User: Which surface does my nanobody cover on this OmdA domain containing protein from Actinomycetes?

Target: MLSGVEVLVADRAGWRGWLAQHHATEPAAWVILTKKGGTVTALSYEDAVLEALCFGWIDGQGRGRDAETTFIRFTPRGPKSKWSMSNVRRVALLEDEGLMTDAGRAVIEAAQADGRWDAAIAAD

Nanobody: QVQLVESGGGLVQAGDSLRLSCAASGRTSSISMMAWFRQAPGKEREFVAAITRRGGTTYYADSVRGRFTISKDNAKNTVNLRMNSLKSEDTAIYYCAASRIEIVGGGIKDRFYDYWGQGTQVTVSS

Predicted complex (target, then binder):
Amino acid sequence: MLSGVEVLVADRAGWRGWLAQHHATEPAAWVILTKKGGTVTALSYEDAVLEALCFGWIDGQGRGRDAETTFIRFTPRGPKSKWSMSNVRRVALLEDEGLMTDAGRAVIEAAQADGRWDAAIAAD
Amino acid sequence: QVQLVESGGGLVQAGDSLRLSCAASGRTSSISMMAWFRQAPGKEREFVAAITRRGGTTYYADSVRGRFTISKDNAKNTVNLRMNSLKSEDTAIYYCAASRIEIVGGGIKDRFYDYWGQGTQVTVSS
Repeated sequence: MLSGVEVLVADRAGWRGWLAQHHATEPAAWVILTKKGGTVTALSYEDAVLEALCFGWIDGQGRGRDAETTFIRFTPRGPKSKWSMSNVRRVALLEDEGLMTDAGRAVIEAAQADGRWDAAIAAD
Repeated sequence: QVQLVESGGGLVQAGDSLRLSCAASGRTSSISMMAWFRQAPGKEREFVAAITRRGGTTYYADSVRGRFTISKDNAKNTVNLRMNSLKSEDTAIYYCAASRIEIVGGGIKDRFYDYWGQGTQVTVSS
């Protein structure tokens, strides 16, 4: 129903590499993550969210895949996409570690310019 | 529903080259990755080479690296395996496989492939 290429990466670096190559041209990705106790991938949900932020992408709905795995859908942030204080904090960490890219900064700058960034802080 | 049809197998001498082709038909837009596997008599099916649809990234088993080249023609929905410097240990049934998922950093497990061809025999004699 919802579109997006289904992607399996070995770890966080693999997900970052996919985003670096495809973030500007792909409309969505269904990322395969391992359920608790599984070994299909070393990519954690938190690390997937962190790398998505670096490239101006956001997590969305989950979907079951099989007994060992699940999907989480990632997409570029839209111009009306809301920000959370959790993601504001994650951005600060990513800048401190030198991981943020210009694509991620552009999306953040747009949210700062139109008040969505300040709304996330105020709602905390 | 994707159908895969291999061609190009045969009997050759050690040191010769062969080119295998795999034509995909059906819902080919759902394919994210294509690969070749092989199975020698009495052995488990093993990974040979894979190529991603997007970006054309290639992966090779160590035993074929430098001798085999995988390539694709997205317009024709075909994947080719050029096999140079063939050895007797390359004798096997070669299978084309396709996956709906893009496997970054490791496309080597047969359980990740949704569609399989019938196989084509390659025999390398001395």

Advisor: Mainly a strand near the target's N-terminus. Numbering each chain sequentially, CDR3 pairs backbone to backbone with target Glu6 and Leu8, while CDR2 reaches target Glu26 in a loop. All structures and outcomes here are predictions, with no measured affinities behind them.

User: The first round is Ile101Tyr, where CDR3's isoleucine rests against target Glu6, Leu8 and Ile32. Is predicted binding weaker or stronger?

Advisor: Much weaker, most likely. No reliable pose emerges, so there are no new contacts to interpret. The ring may be too bulky.

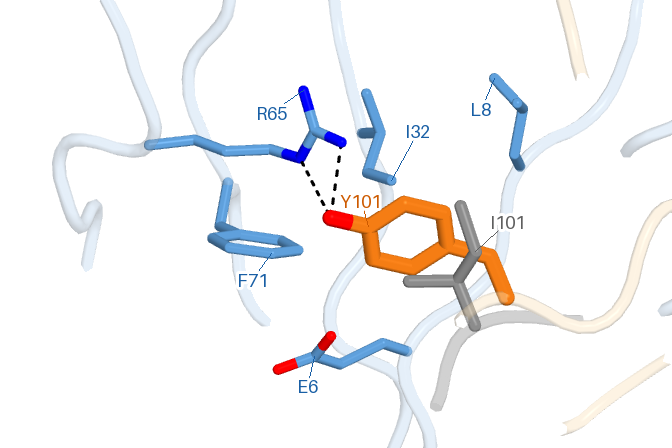
Ile101Tyr, with the old side chain gray, the new one orange, and target residues including Glu6, Leu8 and Ile32 blue. Each close-up shows one of several predicted models, with close polar atoms joined by dashes; some don't hold up in repeat predictions, and the text doesn't count them.

User: Should I expect Ile101Arg, at the same spot, to boost binding?

Advisor: No, expect a steep decline, again without a dependable pose. A long, charged side chain probably suits target Leu8 and Ile32 poorly.

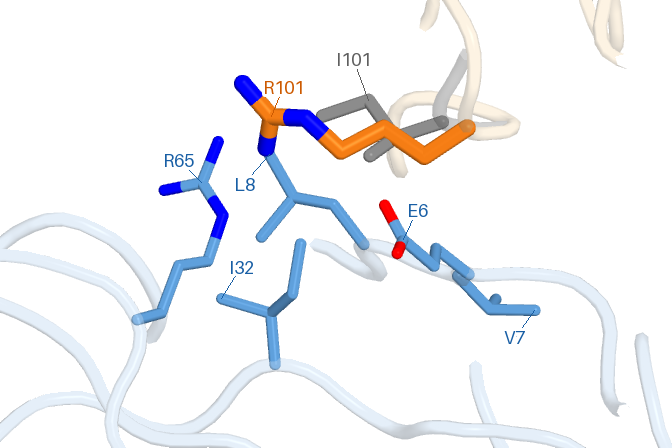
Ile101Arg overlaid on the earlier pose, near target Glu6, Leu8 and Ile32.

User: Would ordering Ile101Asp give me a better binder?

Advisor: No, a far worse one is predicted, with no trustworthy placement. Both charges fail, suggesting that this patch prefers a nonpolar partner.

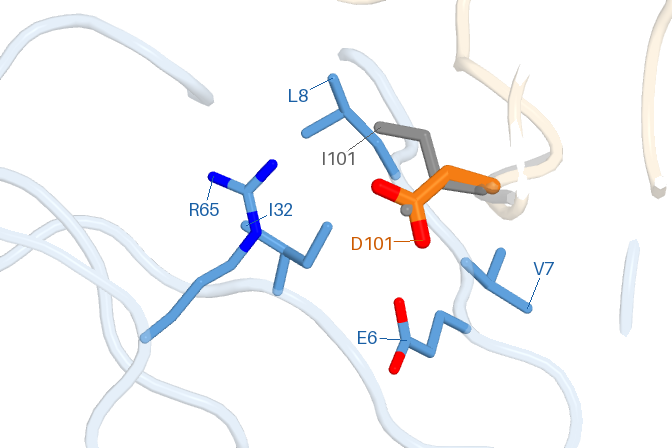
Ile101Asp overlaid on the earlier pose, near target Leu8, Ile32 and Arg65.

User: CDR2's Arg54 forms a salt bridge with target Glu26. Sort Arg54Leu: stronger, weaker or unchanged?

Advisor: Stronger, by prediction, making it the incumbent, our best so far. Leucine gives up the bridge but still touches Glu26 and adds target Val5. That nonpolar packing may outweigh an ion pair that must compete with water.

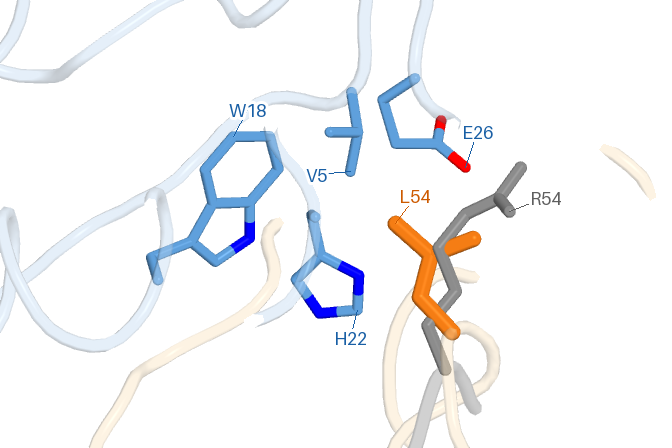
Arg54Leu beside target Val5 and Glu26.

User: CDR2's Thr57 only grazes target Gln21. Is Thr57Asn expected to increase affinity?

Advisor: Yes, an increase is expected, and it carries forward. Asparagine hydrogen-bonds to Gln21 on the target's helix, plausibly because its amide reaches farther than threonine's hydroxyl. Binder Val104 also picks up packing against target Trp18.

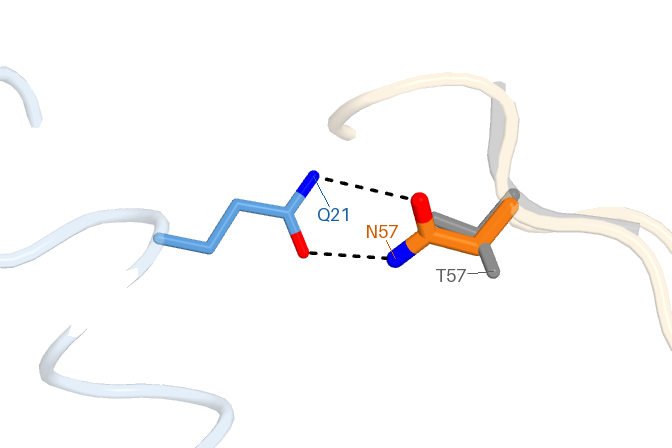
Thr57Asn beside target Gln21.

User: CDR3's Phe112 leans on target Leu8. Would one expect Phe112Trp to bind less well than the incumbent?

Advisor: No, better binding is predicted, so it is kept. The larger ring spans target Leu8 and Val40, probably burying more nonpolar surface. Binder Glu102 also gains a hydrogen bond to target Trp18, and binder Arg111 a salt bridge with target Glu68.

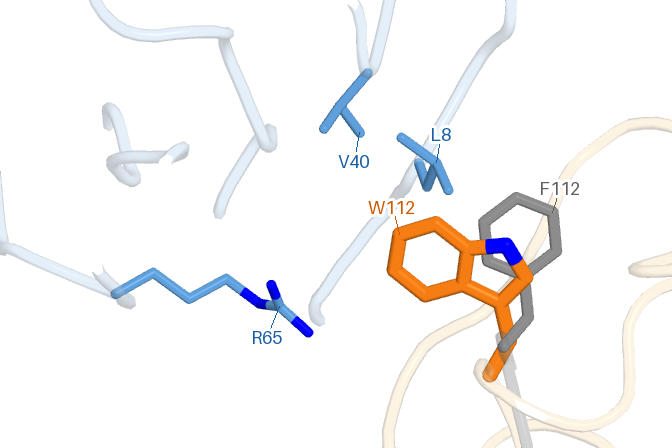
Phe112Trp among target Leu8, Val40 and Arg65.

User: CDR1's Ser32 brushes target Val5. Is Ser32Asn predicted to bind more weakly or more strongly?

Advisor: Probably neither; the predictions are roughly equal. Asparagine settles against Val5, apparently adding too little to matter, and the incumbent stays.

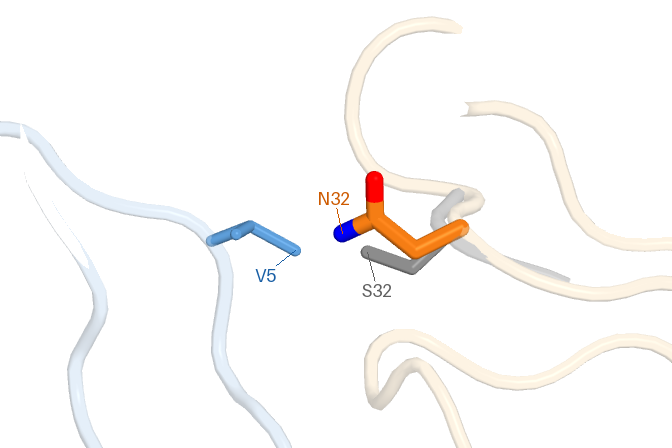
Ser32Asn beside target Val5.

User: CDR2's Gly55 scarcely meets target Gln21 and His22. Should I expect a boost from Gly55Phe?

Advisor: No, expect a large decline. The ring does lie against both residues, so contacts alone don't explain it. The loop may need glycine's backbone freedom.

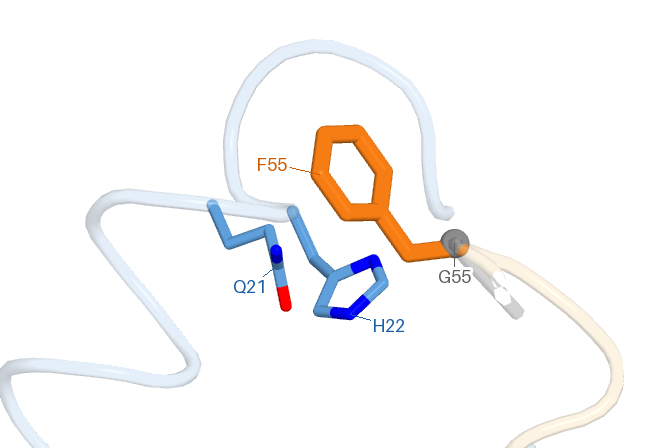
Gly55Phe beside target Gln21 and His22.

User: Binder Ser32 skims target Val5, Leu54 touches target Val5 and Glu26, and Val104 contacts target Val9 while backbone-bonding to Leu8. Would ordering Ser32Phe/Leu54Arg/Val104Phe give me a better binder?

Advisor: No, a much worse one is predicted, with no convincing pose. It undoes the favorable leucine and adds bulky rings, but the blame can't be apportioned.

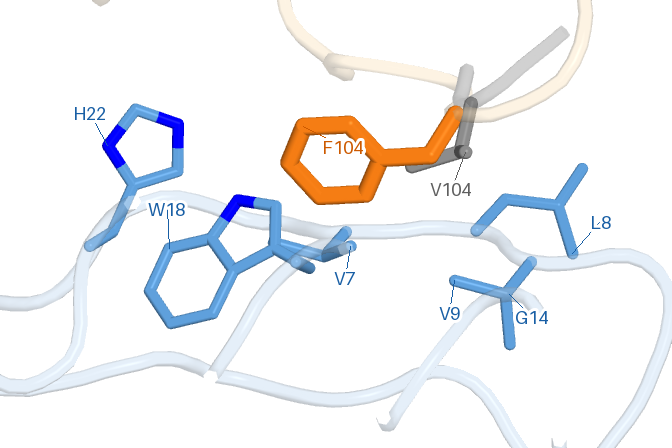
Val104Phe overlaid on the earlier pose, near target Leu8, Val9 and Trp18.

User: Ile101Val shortens the side chain lying on target Glu6, Leu8 and Ile32. Which bin: stronger, weaker or unchanged?

Advisor: Far weaker, as modelled. The pose shifts, putting valine against target Val7, Val9 and Trp18. Binder Glu102 loses its bond to target Trp18, and binder Arg111 its bridge to target Glu68. Isoleucine's exact shape seems to matter, beyond being nonpolar.

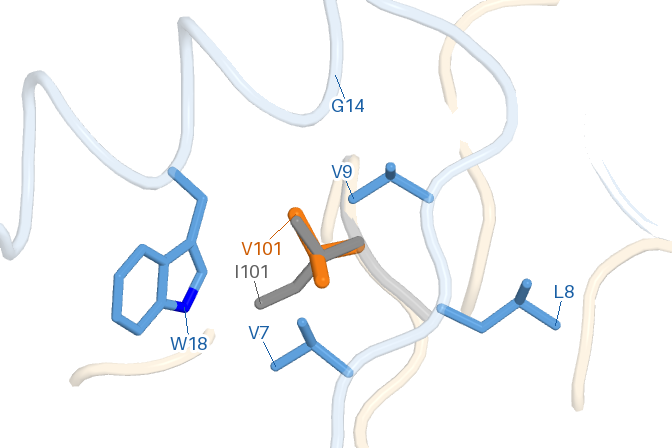
Ile101Val, with the old binder overlaid on the new pose, near target Val7, Val9 and Trp18.

User: Is Ser32Asn/Met33Gln/Ile108Trp expected to raise affinity? The serine grazes target Val5; the other two make no lasting contact.

Advisor: Yes, a rise is expected, and all three join the incumbent. Asn32 meets target Val5, binder Gln33 and Trp108 make no persistent contact, and binder Val104 gains a backbone bond to target Ala10. Since Ser32Asn alone is neutral, the others may help indirectly by shaping the loops, though neither is isolated.

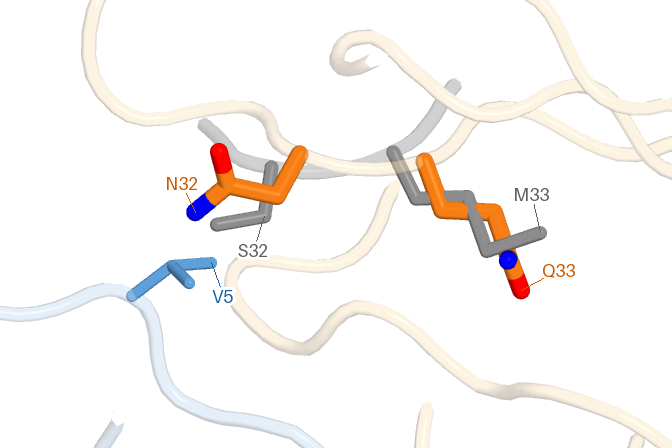
Ser32Asn/Met33Gln shown with target Val5.

User: CDR3's Ile103 sits against target Leu8. Is weaker binding predicted for Ile103Ala?

Advisor: Yes, much weaker binding is predicted. Alanine still touches Leu8, but binder Ile101 loses the contact it has with target Val7 in the incumbent. The larger side chain probably covers Leu8 better and braces the loop.

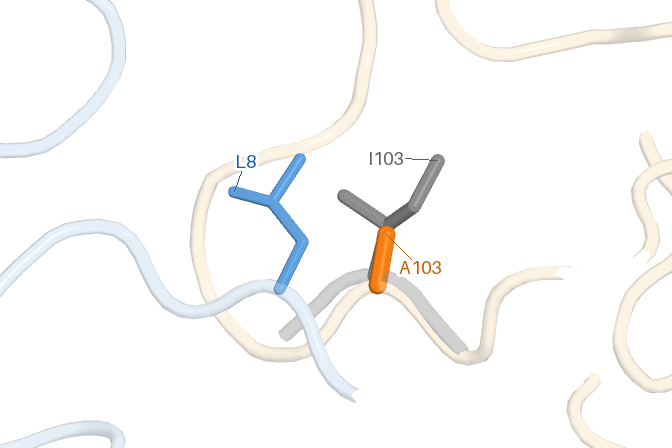
Ile103Ala beside target Leu8.

User: Binder Leu54 touches target Val5 and Glu26, Ile101 covers target Glu6 through Leu8 plus Ile32, and binder Trp108 has no stable partner. Is Leu54Ile/Ile101Val/Trp108Ile predicted weaker or stronger?

Advisor: Far weaker, most likely. Ile54 adds target His22 and Val101 keeps isoleucine's partners this time, but binder Val104 loses its bond to target Ala10. Valine is a suspect, given its result alone, though the other substitutions may contribute.

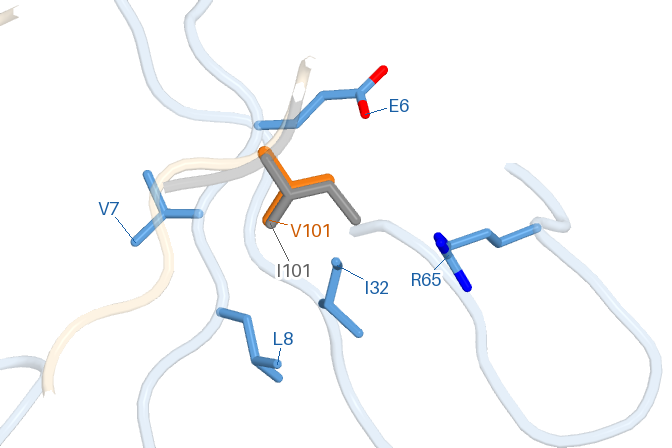
Ile101Val among target Glu6, Val7, Leu8 and Ile32.

User: CDR3's Glu102 pairs with the backbone of target Glu6 and Leu8 and hydrogen-bonds to Trp18. Should I expect Glu102Phe to boost binding?

Advisor: No, expect a sharp decline. The pairing survives and the ring meets target Val5, Val7, Trp18 and His22, but the Trp18 hydrogen bond goes. Binder Asn32 and Leu54 lose their packing, although binder Arg53 gains a salt bridge to target Glu26. The ring may crowd out its neighbors.

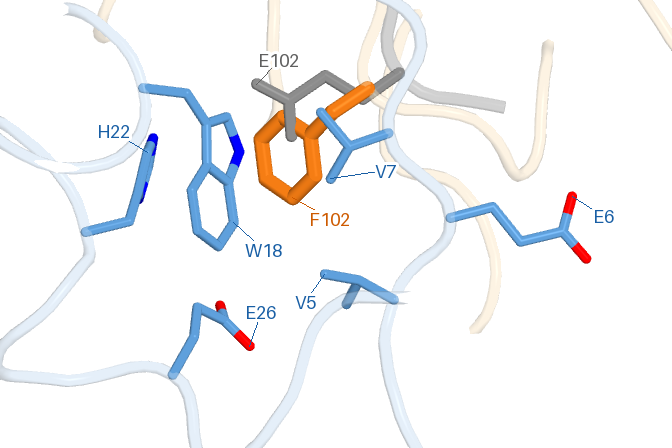
Glu102Phe among target Val5, Val7, Trp18 and His22.

User: Would ordering Leu54Ser/Gly55Asp/Val104Leu improve on the incumbent? Leucine contacts target Val5 and Glu26, glycine skims target Gln21 and His22, and valine touches target Val9 while backbone-bonding to Leu8 and Ala10.

Advisor: No, the prediction is far worse. Ser54 has no steady partner, Asp55 bonds to target Gln21 while binder Asn57 stops doing so, and Leu104 reaches target Trp18 but loses the Ala10 bond. Binder Glu102 adds contact with target Val5. The losses presumably dominate, with no single substitution shown responsible.

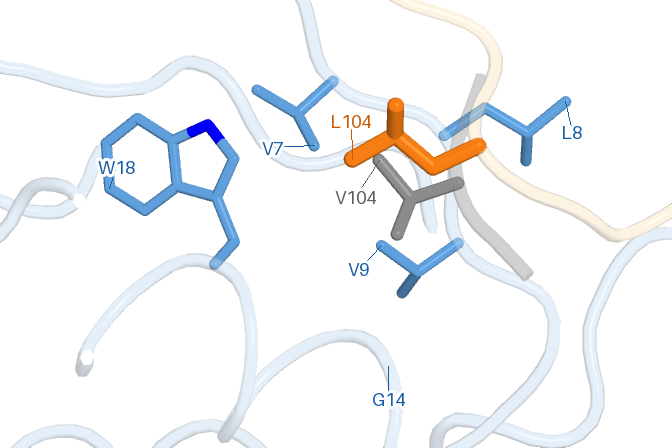
Val104Leu among target Leu8, Val9 and Trp18.

User: Binder Asn57 bonds to target Gln21, and Glu102 to target Glu6, Leu8 and Trp18; Trp112 covers target Leu8, Val40 and Arg65. Would one expect Asn57Ala/Glu102Met/Trp112Tyr to bind less well?

Advisor: Yes, far weaker binding is predicted, and no credible pose appears. Removing polar partners while shrinking the ring probably costs too much, though the effects can't be separated.

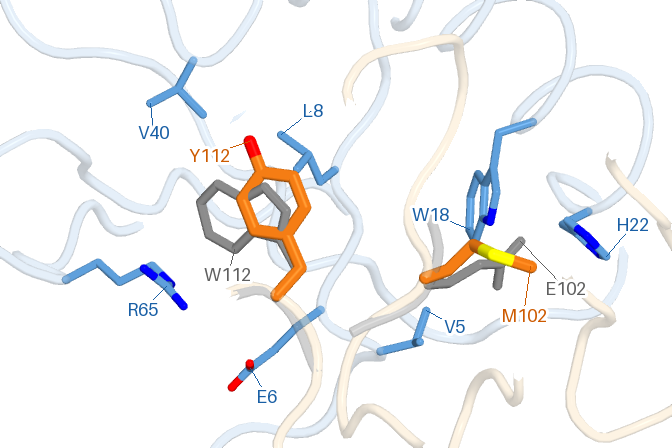
Glu102Met/Trp112Tyr overlaid on the earlier pose, near target Leu8, Trp18 and Val40.

User: Which design is best overall?

Advisor: The one carrying Ser32Asn/Met33Gln/Arg54Leu/Thr57Asn/Ile108Trp/Phe112Trp. It is predicted to bind far better than the start, with a confidently modelled interface.

Its sequence: QVQLVESGGGLVQAGDSLRLSCAASGRTSSINQMAWFRQAPGKEREFVAAITRLGGNTYYADSVRGRFTISKDNAKNTVNLRMNSLKSEDTAIYYCAASRIEIVGGGWKDRWYDYWGQGTQVTVSS

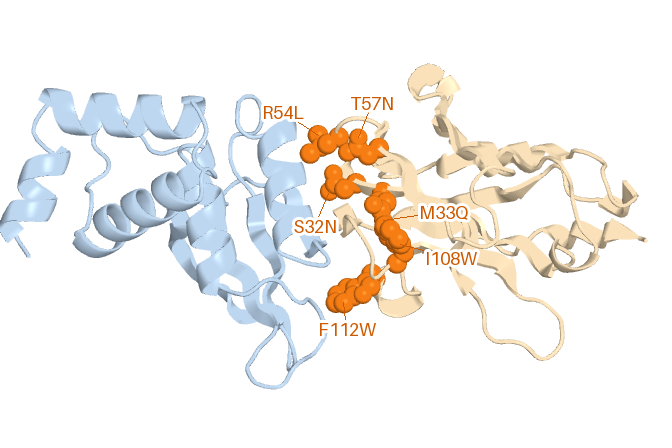
The whole final complex, target pale blue and binder pale orange, with side chains that differ from the start as orange spheres.

User: What does this target want from a binder?

Advisor: The predictions favor a CDR3 that pairs with the target's strand, through the backbones of binder Glu102 and Val104 against target Glu6, Leu8 and Ala10. Around target Leu8, they favor a well-fitted nonpolar cluster: isoleucines at binder positions 101 and 103, and tryptophan at 112. Leucine at 54 supplies further packing at target Val5.

Polar partners complete the modelled interface: binder Asn57 for target Gln21, binder Glu102 for target Trp18, and binder Arg111 for target Asp66 and Glu68. Binder Asn32, Gln33 and Trp108 are supported only as a set.

The predictions disfavor charge, tyrosine or even valine at binder position 101, alanine at 103, and phenylalanine at 55 or 102, where added contacts come with much weaker computed binding.